# Design review: a minibinder against 2-amino-1-hydroxyethylphosphonate dioxygenase

The target is 2-amino-1-hydroxyethylphosphonate dioxygenase (glycine-forming) from Betaproteobacteria, or possibly one domain of it. The site spans several helices and neighbouring loops, and mixes aromatic, aliphatic and charged side chains.

Target sequence: MALSLNDIRLLFERYGELAYSGEPVTQLEHALQSGALAEAEGAADELIAAAFLHDLGHLLNLQGETPTERGIDDLHQYFALPFLRPVLPDAVLEPIRLHVDAKRCLCAIDETYLGQLSADSVRSLELQGGIFSKEEAEAFLRKPYAEDALRLRKWDDRAKEQNRATPGIDHYLDVVERAMRKRVDA

Starting binder, 68 residues: MSLKEQFGRAYIEMTQDIMDDSLDKPKLMKIVEKYLKKLKKAVKAEDFKQAAKNFKELLREVKEYHKQ

Predicted complex (target, then binder):
């Protein structure tokens, strides 16, 4: 189940030009902008890699025999984890796993956040379980890598700018490779 | 390992991850446990079409749970 750097490149080559979630960017552009936002804020290589890879589950799902129907929550935050867990550390995997619930958490703890979400992100919030209660948000904030997941979520929200200049895919695959070298054997 | 077998095993790992994140939601937990058992049975039998079908049904039931 282990994805190589070349496997990741091929997924983006095959599916990266698909539209991202009703936004004015492709899947590849969204991934590149997410990585670039993380990098611009001085994130560690692991969190930059997490930002770049966070929607890879959508692309993997398209290879399956039962692709999820359009407009249905496909639980993409989980889909890539079995394929990345053999080669990447928790510092990459956990922000990806948590980034959907991070939206639910931010809605609960930041009064202005819901009004900042795109229309598509607001619609998907209900399908993903809605805004966290106070108790749910507190439990989320105690999780390892919760802060990284909140940061990743904010980059995810902003990575929707048409024609934004970013480094190319090779730059972020190099970041992913460095993150792979930091994996501790399980 | 074939791609079909890899996806079958991935469905089990995903479902375990979802179950671990659902411990505080008894109704969702029951749905997820049901499909974890079905997935393990299908993969053990090397019935990867049934495994994919079971996973698709899990996604649909999780969606229905969240609509309530």
């Amino acid at each position: 189940m282990a994805l190589s750097l070349n496997d990741i490149r091929l997924l983006f080559e095959r599916y990266g030009e698909l539209a991202y979630s009703g936004e004015p960017v492709t899947q590849l552009e969204h991934a590149l902008q997410s990585g670039a936002l993380a990098e611009a804020e001085g994130a560690a290589d692991e969190l930059i890699a997490a930002a770049f890879l966070h929607d890879l589950g959508h692309l993997l799902n398209l290879q399956g025999e039962t692709p999820t129907e359009r407009g249905i929550d496909d639980l993409h935050q989980y889909f890539a984890l079995p394929f990345l867990r053999p080669v990447l550390p928790d510092a990459v995997l956990e922000p990806i796993r948590l980034h959907v619930d991070a939206k639910r958490c931010l809605c609960a703890i930041d009064e202005t956040y819901l009004g900042q979400l795109s229309a598509d992100s607001v619609r998907s919030l209900e399908l993903q379980g809605g805004i966290f209660s106070k108790e749910e948000a507190e439990a989320f904030l105690r999780k390892p890598y919760a802060e990284d997941a909140l940061r990743l979520r904010k980059w995810d929200d902003r990575a929707k700018e048409q024609n934004r200049a970013t480094p190319g895919i090779d730059h972020y695959l190099d970041v992913v490779e460095r993150a792979m070298r930091k994996r501790v054997d399980a | 390992m074939s791609l079909k077998e890899q996806f079958g095993r991935a469905y089990i790992e995903m479902t375990q991850d979802i179950m671990d994140d659902s411990l505080d939601k008894p109704k969702l937990m029951k749905i997820v446990e049901k499909y974890l058992k079905k997935l393990k049975k299908a993969v053990k039998a090397e019935d990867f079409k049934q495994a994919a079908k079971n996973f698709k049904e899990l996604l649909r039931e999780v969606k229905e749970y969240h609509k309530q």

Binder helix 1 runs across target Tyr78, Phe79, Pro82 and Phe83, with acidic side chains facing target Arg85 and Arg97. Binder helix 3 meets the target loops that carry Ile72, Leu75 and Gly129. Every structure and binding effect here is computed, and none is measured. Each candidate makes one substitution in the best design so far and is compared with that design.

## Helix 1 and its polar contacts

The first candidate, p.Asp21Glu, has a strongly negative predicted effect. Binder Asp21 rests against target Tyr78, hydrogen-bonds to it and forms a salt bridge with target Arg97. With glutamate, the binder cannot be placed reliably on the target. Since the charge is unchanged, the extra methylene probably carries the carboxylate beyond the spot where it can engage both partners.

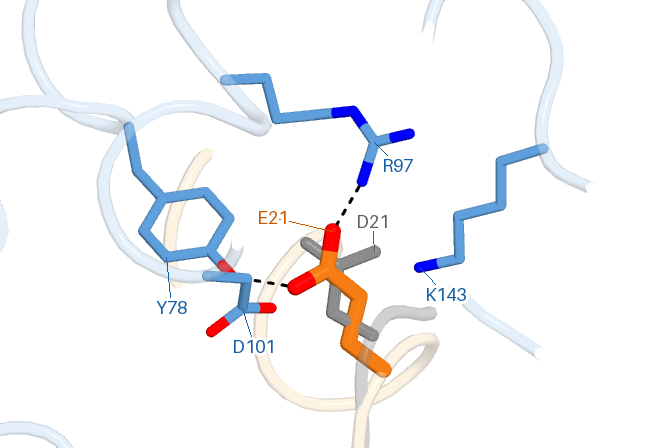
Close-up of p.Asp21Glu, with the old side chain in gray, the new one in orange, and target Tyr78, Arg97, Asp101 and Lys143 in blue. In every panel, a dashed line is a polar contact in that particular model; the text counts only contacts that most of the models share.

Near the start of the helix, p.Gln6Phe is also predicted to be strongly negative. Binder Gln6 hydrogen-bonds to the backbone of target Met1. Phenylalanine still touches Met1 and reaches target Phe83, but cannot make that bond. Other contacts shift too, including loss of the salt bridge between binder Lys4 and target Glu65. The ring may disturb how this end of the helix sits, though no single cause stands out.

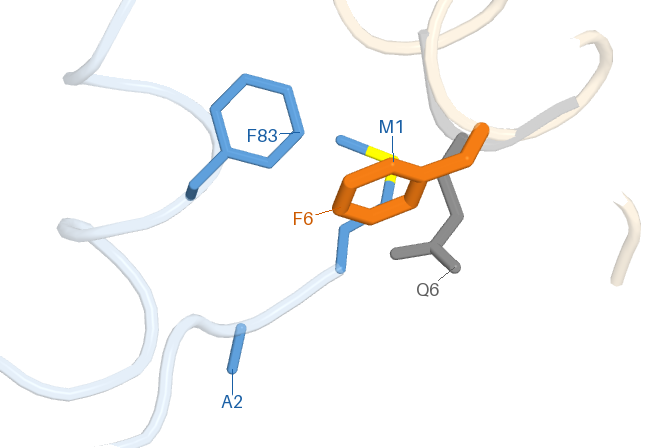
The p.Gln6Phe substitution beside target Met1, Ala2 and Phe83.

For p.Glu13Leu, the predicted effect is large and negative. Leucine preserves the contact that binder Glu13 makes with target Pro82, but gives up the salt bridge to target Arg85. A new contact between binder Leu3 and target Gln63 does not compensate. Position 13 appears to need its charge as well as its bulk.

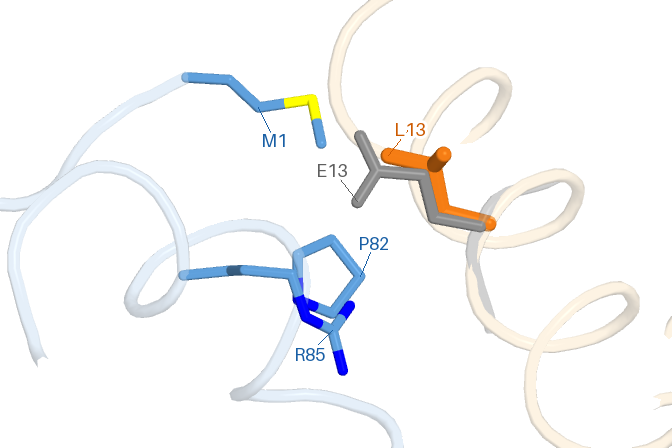
Target Met1, Pro82 and Arg85 around p.Glu13Leu.

Back at position 21, p.Asp21Tyr comes out strongly negative in the prediction. No dependable model of the complex emerges, so the new contacts are unknown. A large neutral ring cannot reproduce the salt bridge to target Arg97, and may fit poorly where aspartate meets target Tyr78.

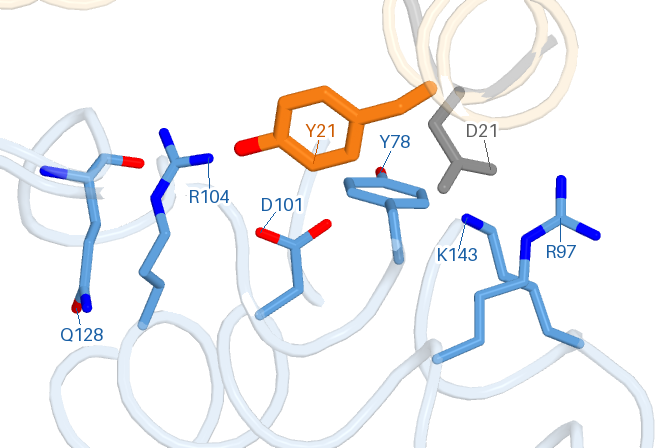
The p.Asp21Tyr variant laid onto the earlier design's pose, near target Tyr78, Arg97 and Asp101.

The more conservative p.Asp21Asn likewise has a strongly negative predicted effect. The binder's placement is again uncertain. Asparagine has nearly the shape of aspartate but no charge, which points to the attraction to target Arg97 as an important part of what binder Asp21 provides.

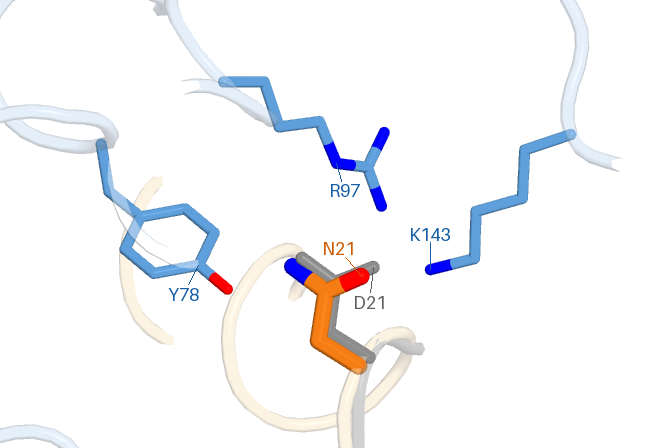
The p.Asp21Asn variant superimposed on the earlier design's pose, with target Tyr78, Arg97 and Lys143.

With p.Asp21Met, the prediction is sharply negative. Methionine lies against target Tyr78 and Leu98, but the hydrogen bond to Tyr78 and the salt bridge to target Arg97 are gone. Nonpolar contact seems a poor replacement for these polar interactions, even from a side chain flexible enough to find room.

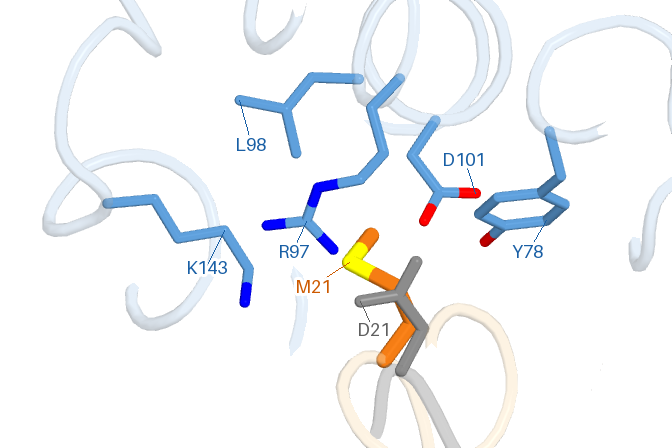
A view of p.Asp21Met among target Tyr78, Arg97 and Leu98.

One helical turn earlier, p.Asp17Glu produces a large negative predicted effect. Like binder Asp17, glutamate touches target Tyr78 and pairs with target Arg85, and it also reaches target Leu81. Some contacts form elsewhere, but binder Glu13 loses its own bridge to Arg85 and binder Met14 leaves target Pro82. The longer side chain plausibly upsets the way positions 13 and 17 share the arginine.

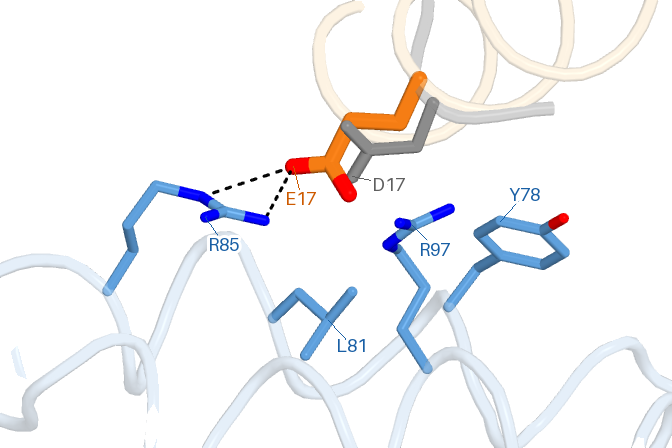
The p.Asp17Glu substitution with target Tyr78, Leu81, Arg85 and Arg97.

The predicted effect of p.Asp21Thr is strongly negative. The model gives no trustworthy binding arrangement to inspect. Threonine is small and can hydrogen-bond, but its neutral hydroxyl presumably cannot stand in for a carboxylate between target Tyr78 and Arg97.

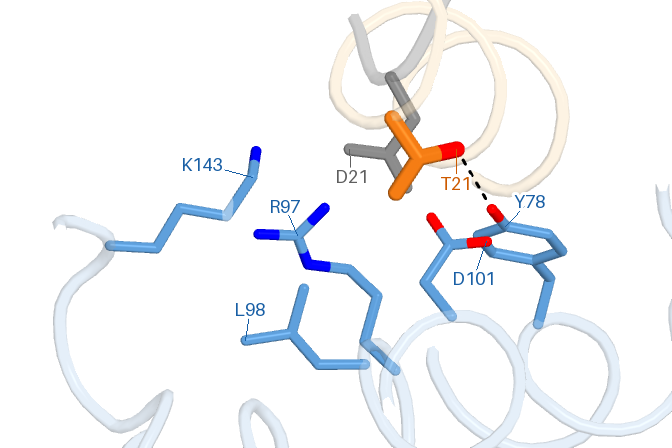
Target Tyr78, Arg97 and Leu98 surrounding p.Asp21Thr.

The next candidate, p.Asp17Leu, is heavily negative in its predicted effect. Leucine removes the charge that pairs with target Arg85, and the binder's position becomes unreliable. Any nonpolar contact it might offer target Tyr78 seems insufficient. Taken with the glutamate result, this suggests that both charge and length matter at position 17. The starting binder remains the best design so far.

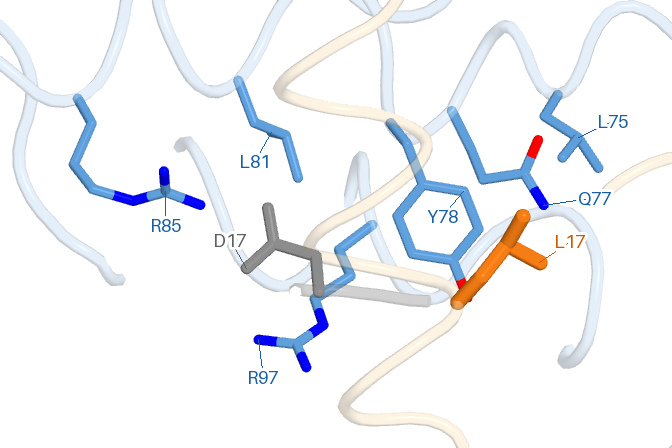
The p.Asp17Leu variant placed on the earlier design's pose, beside target Tyr78, Leu81, Arg85 and Arg97.

## Helix 3 and the target's Ile72 loop

On helix 3, p.Lys63Thr has a positive predicted effect. Binder Lys63 simply leans on target Ile72, whereas threonine keeps that contact and adds a hydrogen bond to the backbone of target Asp73. A short side chain bearing both a methyl and a hydroxyl seems well suited to a loop offering nonpolar surface beside an accessible backbone.

Elsewhere, binder Arg60 comes into contact with target Ile72, binder His66 loses touch with target Leu127, and binder Asp24 no longer lies near the like-charged target Glu136. These shifts may also affect the result. Thr63 is carried forward into the best design so far.

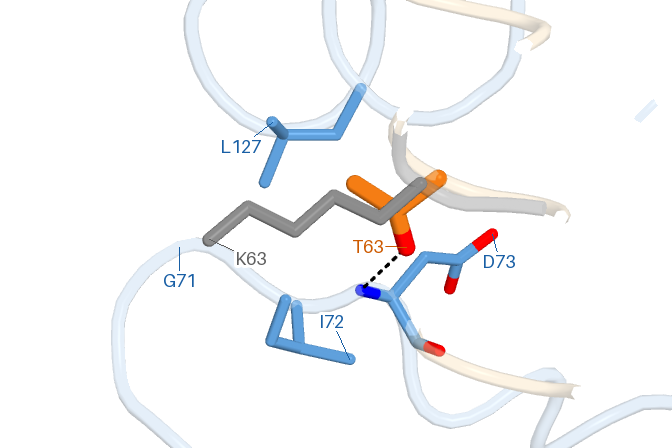
The p.Lys63Thr substitution next to target Gly71, Ile72, Asp73 and Leu127.

## Helix 1 along target Tyr78 and Phe79

In the middle of helix 1, p.Met14Phe gives a negative predicted effect. Binder Met14 lies across target Tyr78, Phe79 and Pro82. Phenylalanine keeps the aromatic neighbours and exchanges Pro82 for target Leu75, which binder Ile18 stops touching. These exchanges do not clearly explain the result, but a flexible methionine may follow the surface better than a rigid ring.

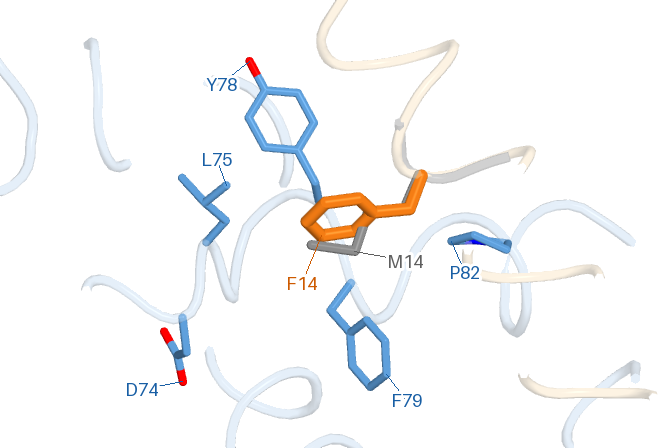
Close-up of p.Met14Phe against target Leu75, Tyr78, Phe79 and Pro82.

Repeated with Thr63 in place, p.Asp21Asn is still predicted to be strongly negative. This time the contacts can be read: asparagine hydrogen-bonds to target Tyr78 and Arg97, but lacks aspartate's salt bridge and its close fit against Tyr78. Hydrogen bonds to the same partners apparently do not replace the charged interaction.

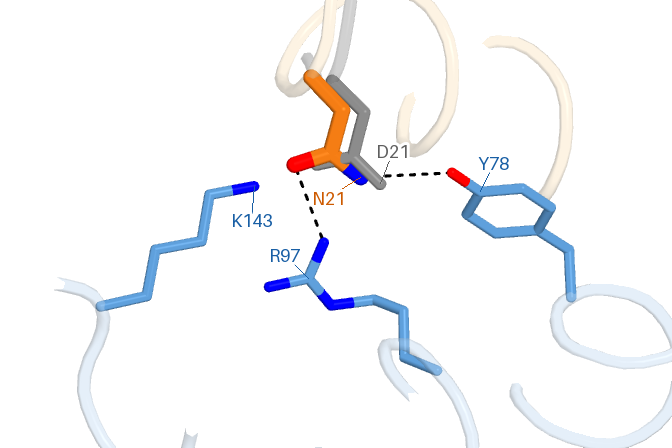
Target Tyr78, Arg97 and Lys143 shown with p.Asp21Asn.

On the same background, p.Asp21Tyr has a negative predicted effect, a smaller setback than in the starting binder. The ring settles against target Arg97, Leu98 and Lys143, giving up target Tyr78 and the salt bridge. Binder Phe7 gains target Leu60, while binder Ile18 loses target Leu75. The new surface contact may recover part of what aspartate supplies, but Asp21 stays.

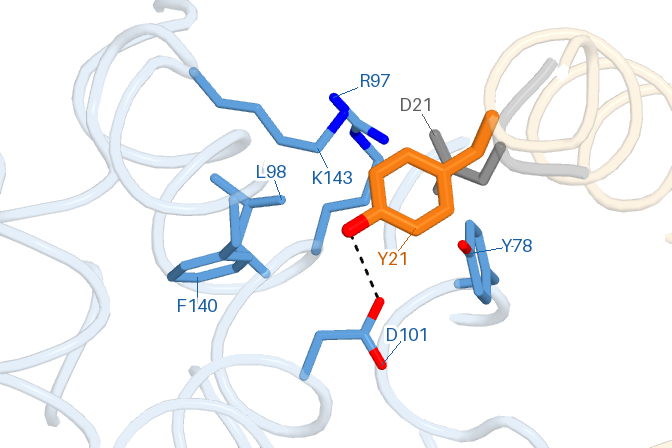
The p.Asp21Tyr substitution among target Tyr78, Arg97, Leu98 and Lys143.

The predicted effect of p.Tyr11Gln is essentially neutral. Binder Tyr11 sits against target Phe79, while glutamine only grazes Phe79 and target Thr66. Binder Phe7 and Glu13 pick up target Leu60 and Met1 respectively, and binder Ile18 parts from target Leu75. Either the ring contributes little or these shifts offset its loss. The substitution is not retained.

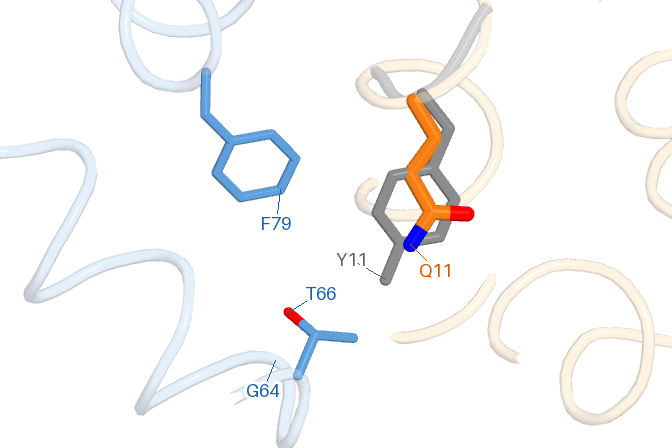
A view of p.Tyr11Gln near target Gly64, Thr66 and Phe79.

## Around target Asp73 and Leu75

For p.Thr63Val, the predicted effect is negative. Valine has much the same shape as threonine and touches target Ile72 and Asp73, but a methyl in place of the hydroxyl removes the hydrogen bond to the Asp73 backbone. No other contacts change, so this comparison supports the inference that the bond is part of threonine's advantage.

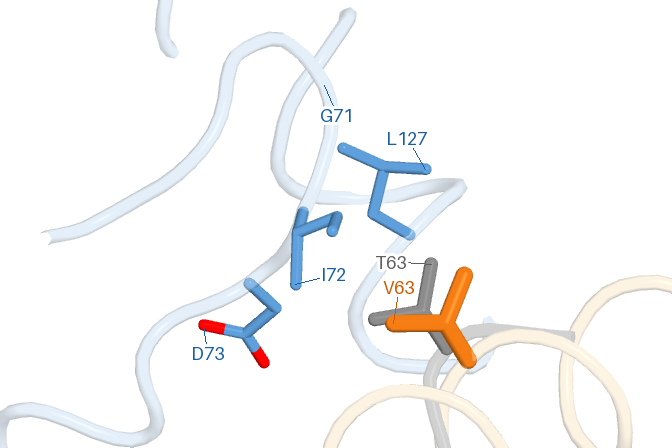
The p.Thr63Val substitution beside target Gly71, Ile72 and Asp73.

A strongly negative predicted effect follows from p.Ile18Asp on helix 1. Binder Ile18 nestles against target Leu75 and Tyr78, and with aspartate there is no credible model of the bound state. The likely cost is twofold: hydrophobic contact is lost, and a charge that prefers water is set against a largely nonpolar patch.

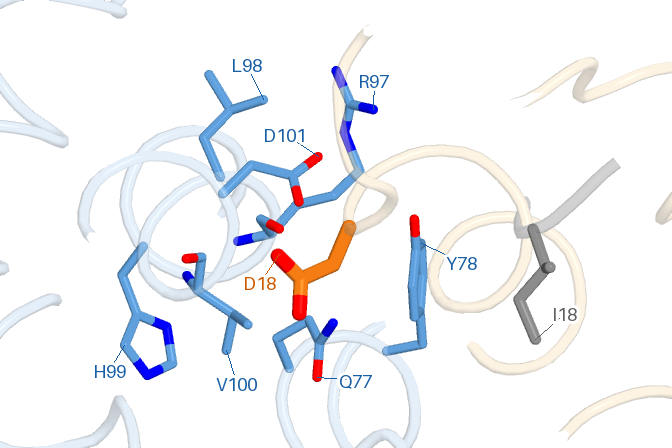
The p.Ile18Asp variant overlaid on the earlier design's pose, with target Gln77, Tyr78, Arg97 and Leu98.

## Helix 1 near target Gly64

The prediction for p.Tyr11Arg is about neutral. Arginine trades tyrosine's contact with target Phe79 for hydrogen bonds to target Thr66 and the backbone of target Gly64, while binder Arg9 loses contact with target Met1. Gains and losses may roughly cancel. Together with the glutamine result, this suggests a tolerant position, and Tyr11 is kept.

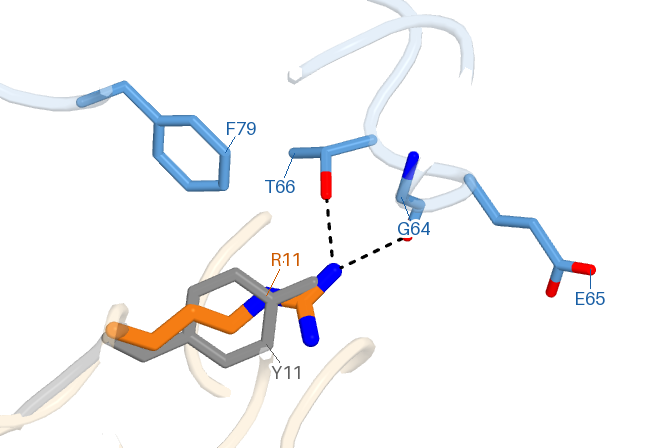
Target Gly64, Glu65, Thr66 and Phe79 around p.Tyr11Arg.

With p.Phe7Tyr, the predicted effect is positive. In the best design so far, binder Phe7 touches target Gln63, Gly64 and Phe83. Tyrosine fits against target Leu60, Gly64, Phe79 and Phe83, and hydrogen-bonds to Gln63 and the backbone of Leu60. The added hydroxyl probably helps by engaging polar groups at the edge of a patch that already suits an aromatic ring. Binder Ile18 loses target Leu75 here too, so that contact appears dispensable. Tyr7 is carried forward.

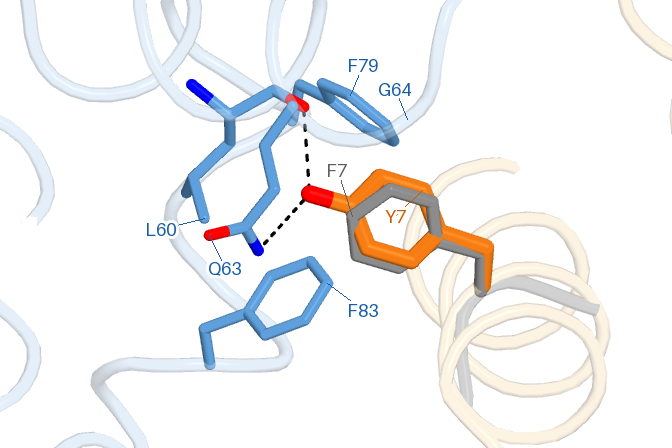
The p.Phe7Tyr substitution with target Leu60, Gln63, Gly64, Phe79 and Phe83.

## The whole interface

The best design overall combines p.Phe7Tyr and p.Lys63Thr. Relative to the starting binder, their joint predicted effect is strongly positive, and the interface is modelled with confidence.

Final sequence: MSLKEQYGRAYIEMTQDIMDDSLDKPKLMKIVEKYLKKLKKAVKAEDFKQAAKNFKELLREVTEYHKQ

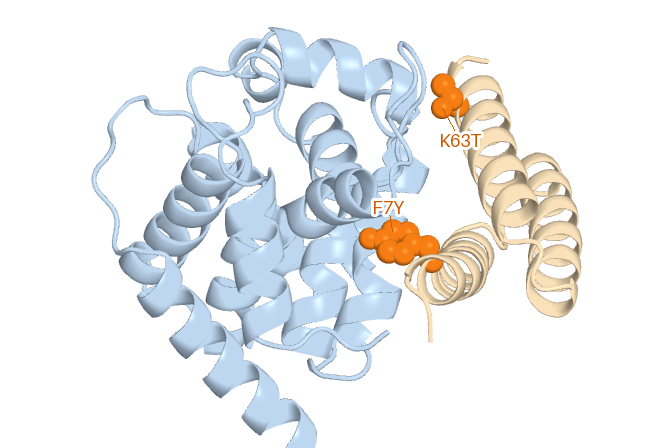
The final complex, with the target in pale blue, the binder in pale orange, and the substituted binder side chains Tyr7 and Thr63 as orange spheres.

The predictions favor a binder whose helix 1 presents a row of acids to the target's arginines. Binder Glu13 and Asp17 share target Arg85, while binder Asp21 engages target Tyr78 and Arg97. Aspartate is preferred at positions 17 and 21 over every alternative tried, including glutamate, so reach appears to matter along with charge.

Beside that row, the favored design covers target Leu75, Tyr78, Phe79, Pro82 and Phe83 with nonpolar side chains. Flexible Met14 and hydrophobic Ile18 of the binder each fare better than the replacement tried. Binder Ala10, Phe55, Leu59 and Val62 also line this surface, although no candidate tests them.

At the edges, the predictions favor hydroxyl groups that reach the target's backbone while preserving nonpolar contact: binder Tyr7 toward target Leu60, and binder Thr63 toward target Asp73. Binder position 11 accepts tyrosine, glutamine or arginine with little predicted difference. The binder changes to avoid are removing the charge at 13, 17 or 21, lengthening either of those aspartates, placing an acid at 18, introducing phenylalanine at 6 or 14, and removing the hydroxyl at 7 or 63.